# Notebook: nanobody substitutions against an Asp23/Gls24 family envelope stress response protein

The chemical problem here is a mixed surface. Greasy helix side chains sit beside a polar glutamine and a cluster of lysines, so a binder has to bury carbon without stranding charge, and satisfy positive charge without adding more of it. The target is an Asp23/Gls24 family envelope stress response protein from Eubacteriales, and the binder is a nanobody (VHH). Structures and outcomes alike are computed: each round gives a predicted change in binding, and nothing has been measured.

Target sequence: MTILKETELGDISLSNIMFAQVISECFKSEICSGRVFPATKKGRQIGNDQKYSISEFAGHIETEKSFDGESVDLAFSVIVKFGTSIRSLTDALGDDIANQLEKKLGQKPRQIVIRITGVKSRQIARRNLEVIKRYAAH

Starting binder sequence: QVQLVESGGGLVQPGGSLRLSCAASRSVFKGASTGWYRQAPGKERESVASHYRDGSTYYADSVKGRFTISRDNAKNTVYLQMNSLKPEDTAVYYCTTYNLSLVEESWGQGTQVTVSS

This is the structural model for those sequences.
Amino acid sequence: MTILKETELGDISLSNIMFAQVISECFKSEICSGRVFPATKKGRQIGNDQKYSISEFAGHIETEKSFDGESVDLAFSVIVKFGTSIRSLTDALGDDIANQLEKKLGQKPRQIVIRITGVKSRQIARRNLEVIKRYAAH
Amino acid sequence: QVQLVESGGGLVQPGGSLRLSCAASRSVFKGASTGWYRQAPGKERESVASHYRDGSTYYADSVKGRFTISRDNAKNTVYLQMNSLKPEDTAVYYCTTYNLSLVEESWGQGTQVTVSS
């Protein structure tokens, strides 16, 4: 039986699953815990506040190889808790992800895009905000 | 090109144990992350365990305490020790490697594990 592999155009890849594992661990940090939740681009929370499928989250991580084929860009979407400093959260989260990907998978991504697709209080209000973190600068 | 070959699958009764092995065609595990994934019929592929290049590990909640991933770099082999097997563990198990520095990933062909009385 032939196993379906990732295509460059968006199927779930092995790399996306590993990215999801690492990012999910970063969500547990002191600054992120209880304040950030994995989401779709359209603002739907993946799973609930206590748990979610790593495989489902991985399906909502976008990866693109850099032109030279030596690094990757990645993007994912989150919902943040109302009252959270988005700037402080995304700075800490992006840096933690880049450092952990280097340690665990071999290098920092060239770019991380964190989309804020919702803000959570009692209900989720949709947002469309992107935060871009770059790490492979000259 | 890295080729990965899984072995050690089979039919086992509930409560039993199996040890899966994944051999690489060359020395690649030292600089890479490795993982075991599974897919049951009609279900999504899920990560079971990962052994990252820094030596840290990940386990899915459904297997924590029962499964252990390990790596023998001298033998170019990664293992998955599966204890206290349940019918829910029935799946095709795949060994993988990933190295982000090379933007390189590899999959094995899979080995069937069936847990049934």
């Amino acid at each position: 039986m032939t196993i379906l592999k990732e295509t460059e155009l968006g199927d779930i890849s092995l790399s996306n699953i590993m990215f999801a594992q690492v990012i999910s661990e970063c969500f547990k940090s002191e600054i992120c815990s209880g304040r950030v939740f994995p989401a779709t681009k359209k603002g739907r929370q993946i799973g609930n506040d206590q748990k979610y499928s790593i495989s489902e989250f991985a399906g909502h991580i976008e990866t693109e190889k850099s032109f030279d084929g030596e690094s990757v860009d990645l993007a994912f979407s989150v919902i943040v808790k109302f009252g959270t400093s988005i700037r402080s959260l995304t700075d800490a989260l992006g840096d933690d992800i880049a450092n952990q990907l280097e340690k665990k998978l071999g290098q920092k991504p060239r770019q991380i895009v964190i989309r804020i697709t919702g803000v959570k209080s009692r209900q989720i209000a949709r947002r469309n905000l992107e935060v871009i973190k770059r790490y492979a600068a000259h | 090109q890295v080729q990965l070959v899984e072995s050690g699958g089979g039919l086992v009764q509930p409560g039993g144990s199996l040890r899966l092995s994944c051999a690489a065609s060359r020395s690649v595990f030292k600089g890479a992350s490795t993982g075991w994934y599974r897919q049951a019929p009609g279900k999504e592929r899920e990560s079971v365990a990962s052994h990252y290049r820094d030596g840290s590990t990940y386990y899915a909640d459904s297997v924590k305490g029962r499964f252990t991933i390990s790596r023998d770099n001298a033998k170019n082999t990664v293992y998955l020790q599966m204890n206290s097997l349940k019918p829910e563990d029935t799946a095709v198990y795949y060994c993988t490697t990933y190295n982000l520095s090379l933007v390189e990933e590899s999959w094995g062909q899979g080995t069937q594990v069936t847990v049934s009385s």

Numbering is sequential along each chain, not an antibody scheme. On the target, one helix offers Leu14, Ile17, Met18 and Gln21; another offers Lys103, Lys104 and Leu105, running into a loop with Gly106 and Gln107; Lys65 lies on a strand. In the starting model, the binder's CDR2 meets Gln21 and the lysines, while CDR3 covers Leu14, Met18 and Leu105. The starting design is the first baseline.

1. The substitution is Y52V, in CDR2. Engagement of the target by the Y52V variant is predicted to wane sharply. In the baseline, Tyr52 hydrogen-bonds to target Gln21 and packs against Lys104 and Leu105. Val52 has no reliably modelled placement, so its contacts cannot be read. Valine offers neither an aromatic ring nor a polar group, which probably costs both kinds of contact. The starting design remains the baseline.

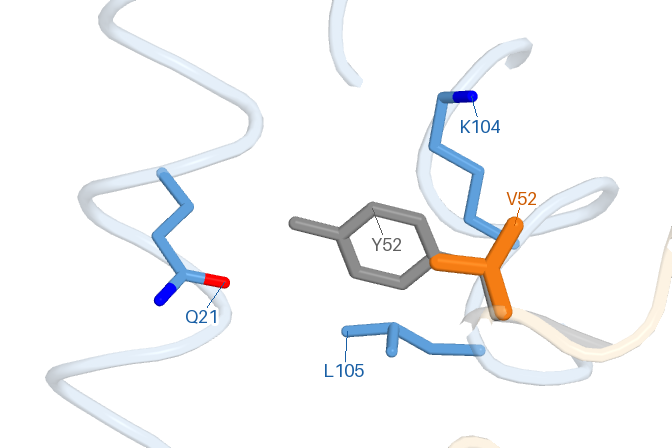
Close-up of Y52V, the variant laid onto the earlier design's pose, with the old side chain gray, the new one orange, and target residues Gln21, Lys104 and Leu105 blue. Only one of the repeated predictions is pictured each time, with dashes for its possible hydrogen bonds; the text counts only contacts that most of the models share.

2. The substitution is Y98E, in CDR3. Once Y98E is introduced, the interaction between this binder and the target is predicted to weaken greatly. Tyr98 lies against target Leu14, Ser15, Met18 and Leu105, a largely greasy set of neighbors. The model finds no dependable position for Glu98. A likely reason is that a negative charge is poorly suited to a pocket lined by leucine and methionine. The baseline is unchanged.

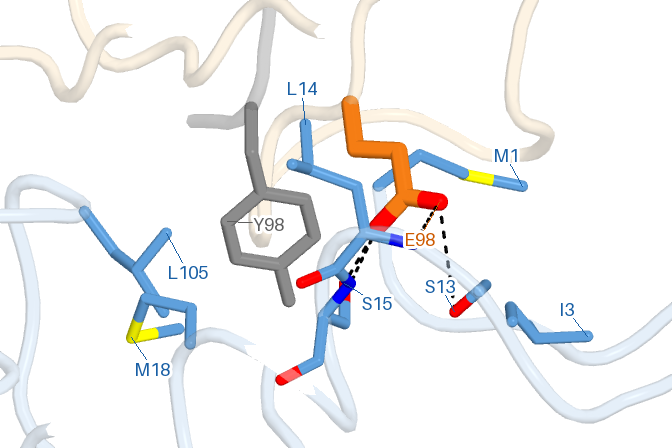
Close-up of Y98E with target residues Met1, Ile3, Ser13, Leu14, Ser15, Met18 and Leu105.

3. The substitution is S33D, in CDR1. In the S33D variant, recognition of the target is predicted to be much poorer. Ser33 touches target Met18 and hydrogen-bonds to the backbone of Lys104. An acid near a lysine might look attractive, but Asp33 cannot be placed with confidence. Perhaps the charge sits badly against Met18, whatever it might gain from the lysine. The starting design carries on as the baseline.

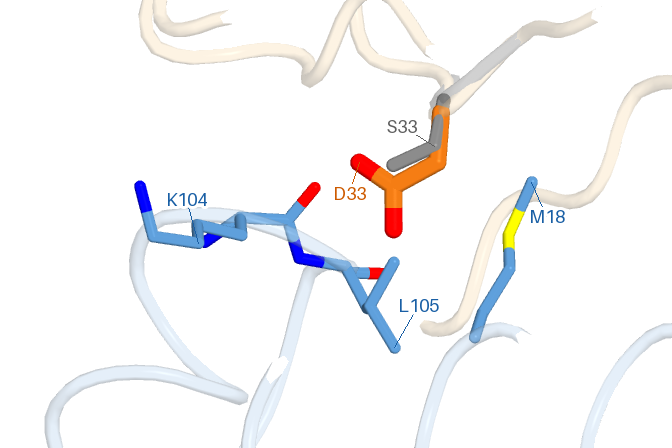
Close-up of S33D, the variant laid onto the earlier design's pose, with target residues Met18, Lys104 and Leu105.

4. The substitution is Y52Q, a second change at the CDR2 tyrosine. Y52Q, compared with the baseline, is predicted to reduce affinity for the target by a large margin. Tyr52 combines a hydrogen bond to target Gln21 with packing on Lys104 and Leu105. Glutamine can still hydrogen-bond but has no aromatic face, and the model does not settle on a placement for it. Polarity alone therefore seems insufficient here. The baseline stays put.

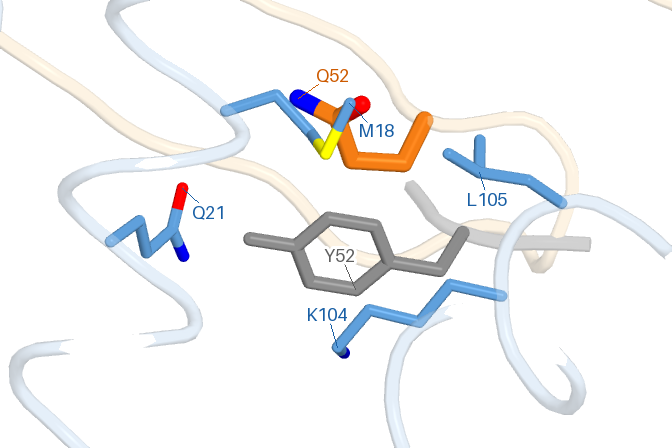
Close-up of Y52Q with target residues Met18, Gln21, Lys104 and Leu105.

5. The substitution is R53T, in CDR2. Should R53T be made, recognition of the target is predicted to continue essentially unaltered. Arg53 packs along target Lys103, Lys104, Leu105 and Gly106, shares a backbone-to-backbone hydrogen bond with Lys104, and bonds to the backbone of Gly106. Thr53 keeps the backbone pairing, packs only on Lys104, and hydrogen-bonds to the backbone of Lys103 and Lys104. The binder's Asp54 loses its packing on Lys104. The preserved backbone pairing may be what keeps the balance even. With no gain, R53T is not carried forward.

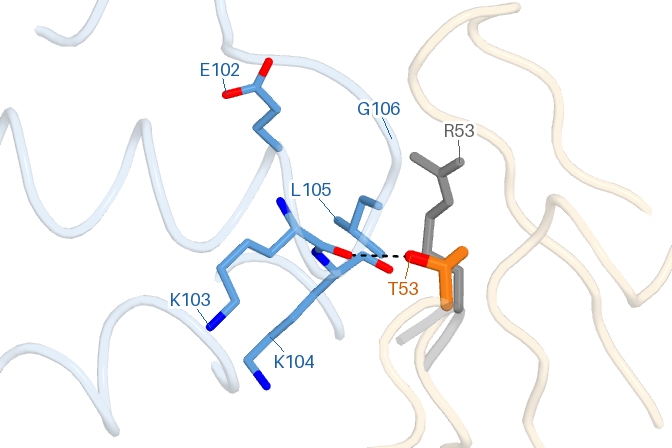
Close-up of R53T with target residues Glu102, Lys103, Lys104, Leu105 and Gly106.

6. Two substitutions come together: S33M + D54V, in CDR1 and CDR2. For the S33M + D54V variant, the predicted binding affinity declines severely. Ser33 touches target Met18 and bonds to the backbone of Lys104; Asp54 packs on Lys103 and Lys104 and forms a salt bridge with Lys104. Neither new side chain has a trustworthy modelled position. Losing the acid beside two lysines is a plausible cost, but this pair alone cannot say which change matters. The starting design is still the baseline.

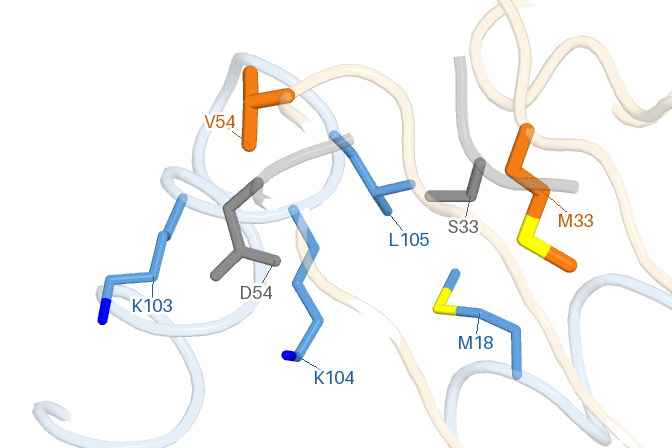
Close-up of S33M + D54V with target residues Met18, Lys103, Lys104 and Leu105.

7. The substitution is S33M by itself. Engagement of the target by the S33M variant is predicted to intensify, a clear gain. Ser33's hydrogen bond to the Lys104 backbone disappears, and Met33 packs on target Met18 and Leu105 instead. Elsewhere, Tyr37, Glu44 and Glu105 of the binder pick up packing on Leu4, Lys5 and Met1, while Thr96 loses Leu14 and Leu100 loses its backbone pairing with Leu105. A longer, greasy side chain probably suits this greasy spot better than serine. The result also points to D54V as the costly part of the previous pair. S33M is carried forward, and its variant becomes the baseline.

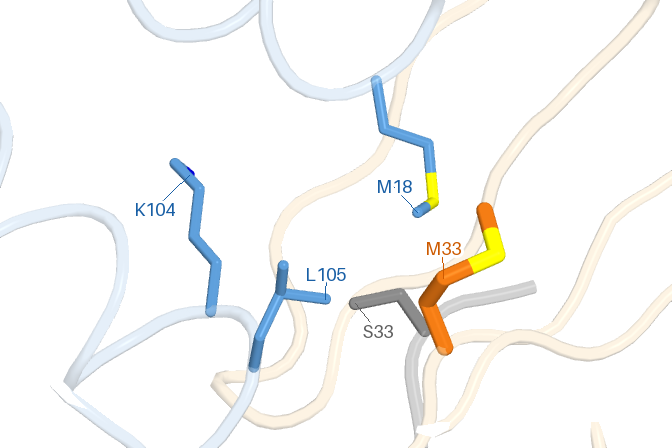
Close-up of S33M with target residues Met18, Lys104 and Leu105.

8. The substitutions are Y52W + T96S, in CDR2 and CDR3. Once Y52W + T96S is introduced, the interaction between this binder and the target is predicted to weaken, plainly though not drastically. Trp52 packs on target Met18, Val22, Lys104 and Leu105 but gives up Tyr52's hydrogen bond to Gln21. Residue 96 goes from a marginal touch on Leu14 to no steady contact. Packing by Tyr37, Glu44 and Glu105 on Leu4, Lys5 and Met1 is also lost. The missing polar contact may outweigh the larger ring, though the two changes are not separated. The S33M design remains the baseline.

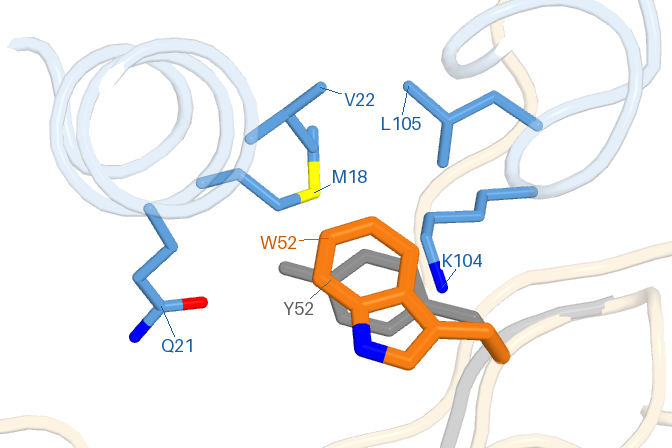
Close-up of Y52W with target residues Met18, Gln21, Val22, Lys104 and Leu105.

9. The substitutions are R53K + Y98L, in CDR2 and CDR3. In the R53K + Y98L variant, recognition of the target is predicted to be far poorer. Lys53 keeps the backbone pairing with target Lys104 but loses Arg53's packing on Lys104 and Gly106. Leu98 still packs on Ser15 and Met18, just as Tyr98 does. The binder shifts on the target: Thr96 and Glu105 gain contacts around Leu14 and Ser15, while Tyr37, Glu44 and Glu105 lose theirs on Leu4, Lys5 and Met1. These contacts do not account for so large a drop, and the blame cannot be divided. The baseline holds.

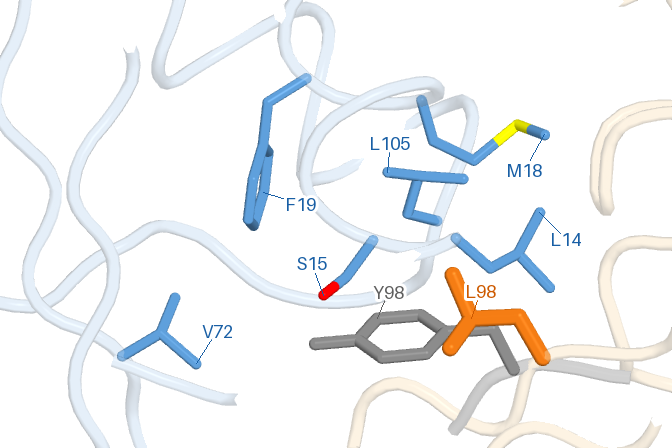
Close-up of Y98L, from the R53K + Y98L variant, with target residues Leu14, Ser15, Met18, Phe19, Val72 and Leu105.

10. The substitution is L100R, in CDR3. L100R, compared with the baseline, is predicted to reduce affinity for the target heavily. Leu100 packs on target Val72, Leu105 and Gln107; Arg100 makes only marginal contact with Leu105, Gly106 and Gln107. The pose moves, with Glu105 gaining hydrogen bonds to Ser15 while Tyr37, Glu44 and Tyr98 lose packing on Leu4, Lys5 and Ser15. A long, positively charged side chain is probably a poor fit on a surface already rich in lysine. The S33M design stays the baseline.

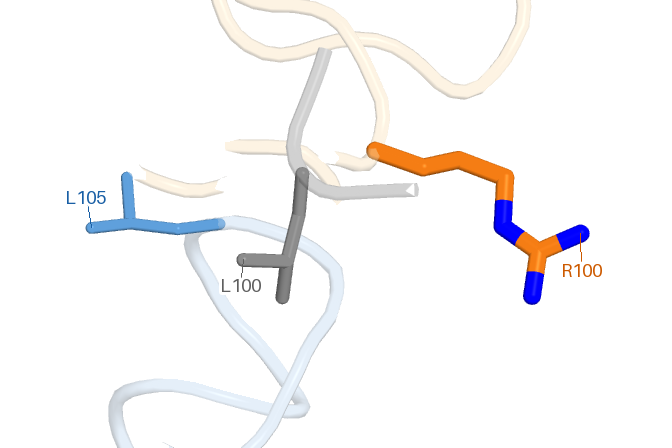
Close-up of L100R, the old binder laid onto the new pose, with target residue Leu105.

11. The substitution is D54I, in CDR2. Should D54I be made, recognition of the target is predicted to deteriorate greatly. Asp54 packs on target Lys103 and Lys104, forms a salt bridge with Lys104, and pairs backbone to backbone with Lys103. Ile54 gets no firm placement in the model. A greasy side chain cannot answer the lysines' charge, which likely explains much of the loss and agrees with the earlier D54V pair. The baseline is unchanged.

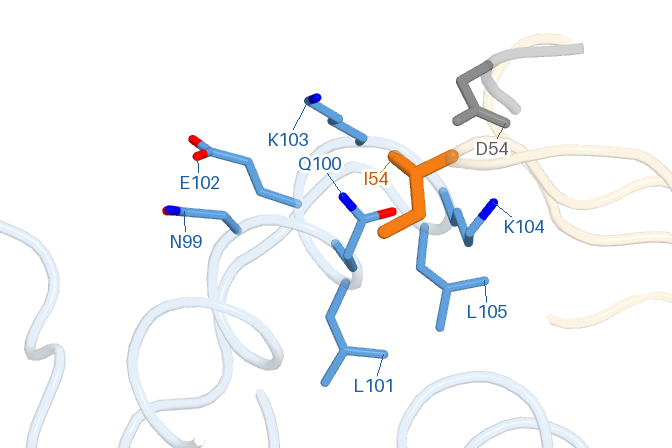
Close-up of D54I, the variant laid onto the earlier design's pose, with target residues Asn99, Gln100, Leu101, Glu102, Lys103, Lys104 and Leu105.

12. The substitutions are L102W + E105P, both in CDR3. For the L102W + E105P variant, the predicted binding affinity declines, a plain loss. Leu102 only grazes target Lys65; Trp102 makes a backbone hydrogen bond to it. Glu105 packs on Met1, Thr2 and Leu14 and hydrogen-bonds to Thr2, including its backbone, whereas Pro105 holds no steady contact. The pose shifts, Tyr52 gains Met18, and Tyr37, Glu44 and Val103 lose packing on Leu4, Lys5 and Val72. Proline's lack of a polar side chain probably contributes, but the changes are not isolated. The S33M design continues as the baseline.

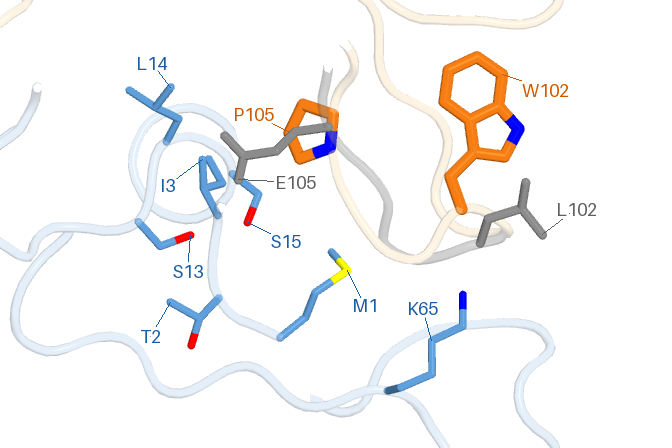
Close-up of L102W + E105P with target residues Met1, Thr2, Ile3, Ser13, Leu14, Ser15 and Lys65.

13. The substitution is Y58W, at the edge of CDR2. Engagement of the target by the Y58W variant is predicted to intensify, again a clear gain. Tyr58 packs on target Gln21 alone; Trp58 packs on Gln21, Glu25 and Ile54. There are costs: Asp54's salt bridge with Lys104 is no longer seen, Leu100 loses Val72, Val103 loses Lys65, and the binder's Lys64 comes near the like-charged Lys28. The larger aromatic surface presumably more than compensates. Y58W joins S33M in the new baseline.

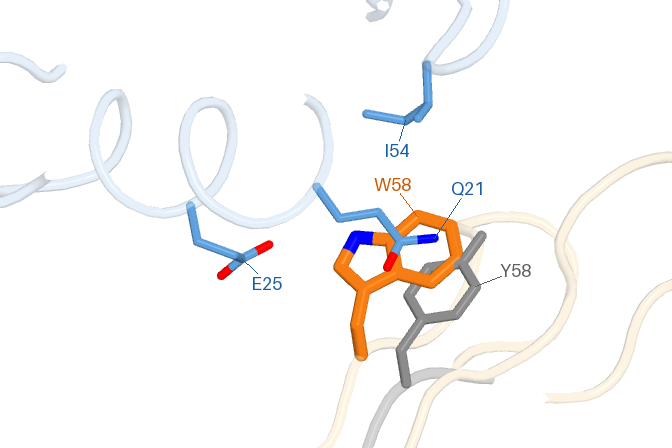
Close-up of Y58W with target residues Gln21, Glu25 and Ile54.

14. The substitution is Y52N, in CDR2. Once Y52N is introduced, the interaction between this binder and the target is predicted to weaken severely. Tyr52's hydrogen bond to target Gln21 and packing on Leu105 vanish; Asn52 packs on Lys103 and Lys104 and hydrogen-bonds to Lys104. The pose shifts, Ser50 trades its bond with Gln21 for one with Lys104, and Glu44 exchanges its contacts with Lys5 for a hydrogen bond to the target's Ser53. Asparagine is polar but small and not aromatic, so it probably cannot replace the ring. The S33M + Y58W design remains the baseline.

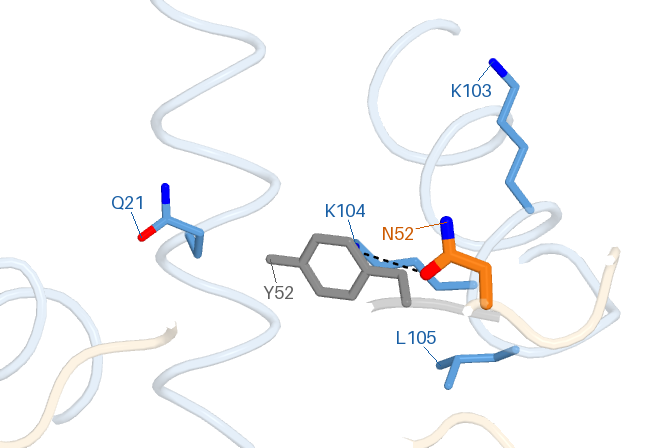
Close-up of Y52N with target residues Gln21, Lys103, Lys104 and Leu105.

15. The substitution is S50K, in CDR2. In the S50K variant, recognition of the target is predicted to be drastically poorer. Ser50 is a small residue with one listed role, a hydrogen bond to target Gln21. Lys50 has no clear modelled location. A long, charged side chain is likely hard to accommodate where a small polar one fits. The baseline is kept.

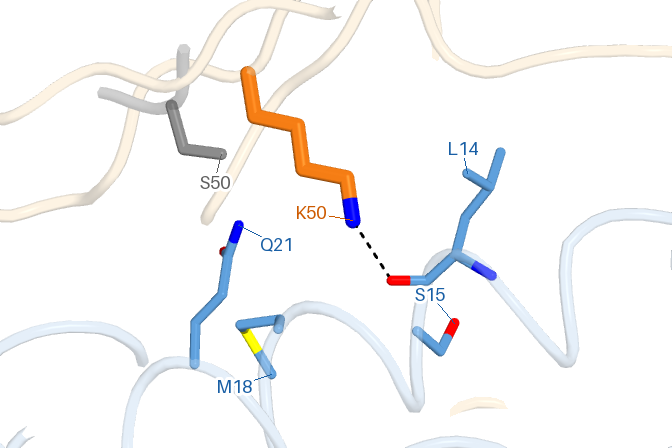
Close-up of S50K with target residues Leu14, Ser15, Met18 and Gln21.

16. The substitutions are L100T + S101T, neighbors in CDR3. L100T + S101T, compared with the baseline, is predicted to enhance affinity for the target clearly. Leu100 packs on target Phe19, Leu105 and Gln107, with a backbone hydrogen bond to Lys65. Thr100 keeps that bond, adds side-chain hydrogen bonds to Gln107 and the backbone of Leu105, and still packs on Gln107. Residue 101 makes only slight contact before and after. Val103 regains Lys65, while Glu44 loses Lys5 and Trp107 loses Thr2. The new polar contacts may repay the lost greasy ones, though the pair is untested separately. Both changes enter the baseline.

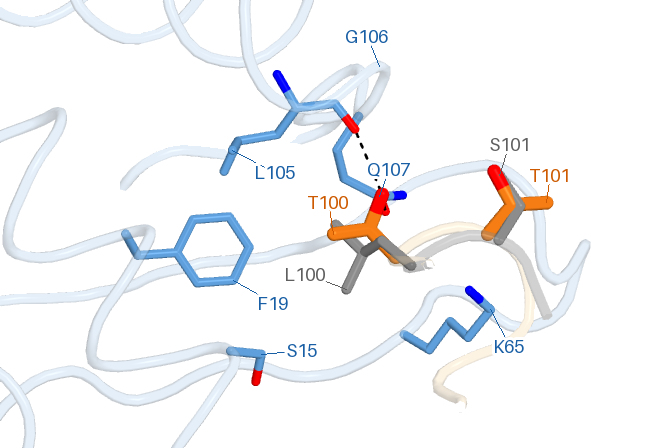
Close-up of L100T + S101T with target residues Ser15, Phe19, Lys65, Leu105, Gly106 and Gln107.

17. The substitution is V103A, in CDR3. Should V103A be made, recognition of the target is predicted to continue about as before. Val103 packs on target Lys65; Ala103 has no steady contact. Tyr98 gains a hydrogen bond to Lys65, while Thr100 loses its bond to Gln107. The smaller side chain gives up packing, but that contact seems to matter little overall. V103A is not carried forward.

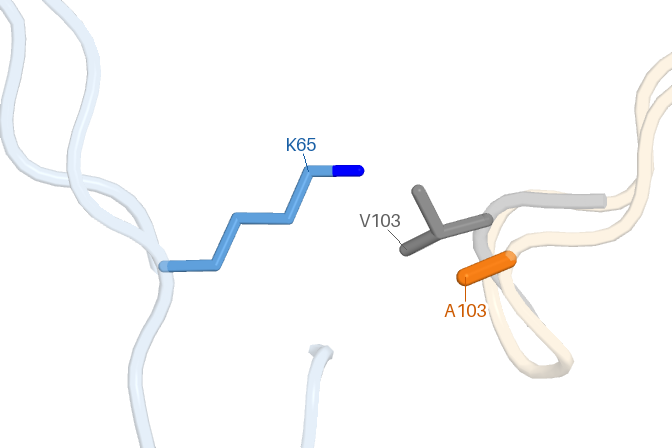
Close-up of V103A with target residue Lys65.

The overall best is therefore the design carrying S33M + Y58W + L100T + S101T, predicted to bind far better than the starting design.

Final binder sequence: QVQLVESGGGLVQPGGSLRLSCAASRSVFKGAMTGWYRQAPGKERESVASHYRDGSTWYADSVKGRFTISRDNAKNTVYLQMNSLKPEDTAVYYCTTYNTTLVEESWGQGTQVTVSS

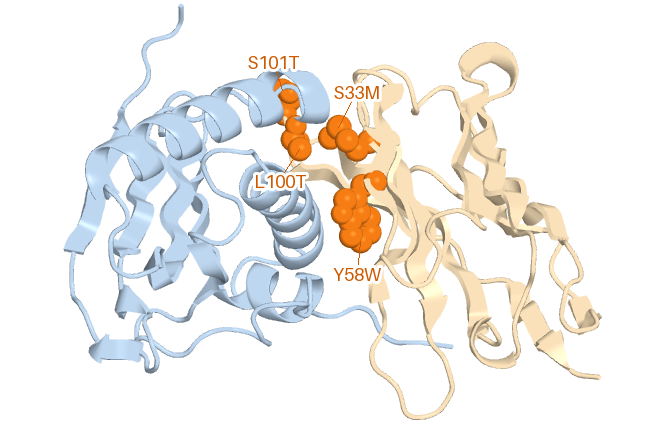
The whole final complex, target pale blue and binder pale orange, with the side chains that differ from the start as orange spheres.

What this target wants from a binder, as far as the predictions go, is greasy and aromatic contact on the helices, with polar groups placed precisely between them. Position 33 favors methionine over Met18 and Leu105, and aspartate fares badly there. Position 52 favors tyrosine, which serves Gln21, Lys104 and Leu105 together: valine, glutamine and asparagine all cost heavily, and tryptophan loses ground too, though only tested alongside T96S. Position 58 favors the broad ring of tryptophan across Gln21, Glu25 and Ile54.

Facing Lys103 and Lys104, position 54 favors an acid; isoleucine fails alone and valine fails in a pair. The salt bridge itself is not seen in the final model, so nearby negative charge may matter more than that one contact. Position 50 favors a small polar residue, not lysine. Position 98 favors tyrosine over glutamate, while the case against leucine is clouded by R53K. Position 100 accepts threonine, as part of a favorable pair, but not arginine. Glu105 appears worth keeping, though proline was tried only with L102W. Positions 53 and 103 look more forgiving, since R53T and V103A change little. The main things to avoid are charge against the greasy helix face, added positive charge near the lysines, and the loss of the aromatic ring at position 52.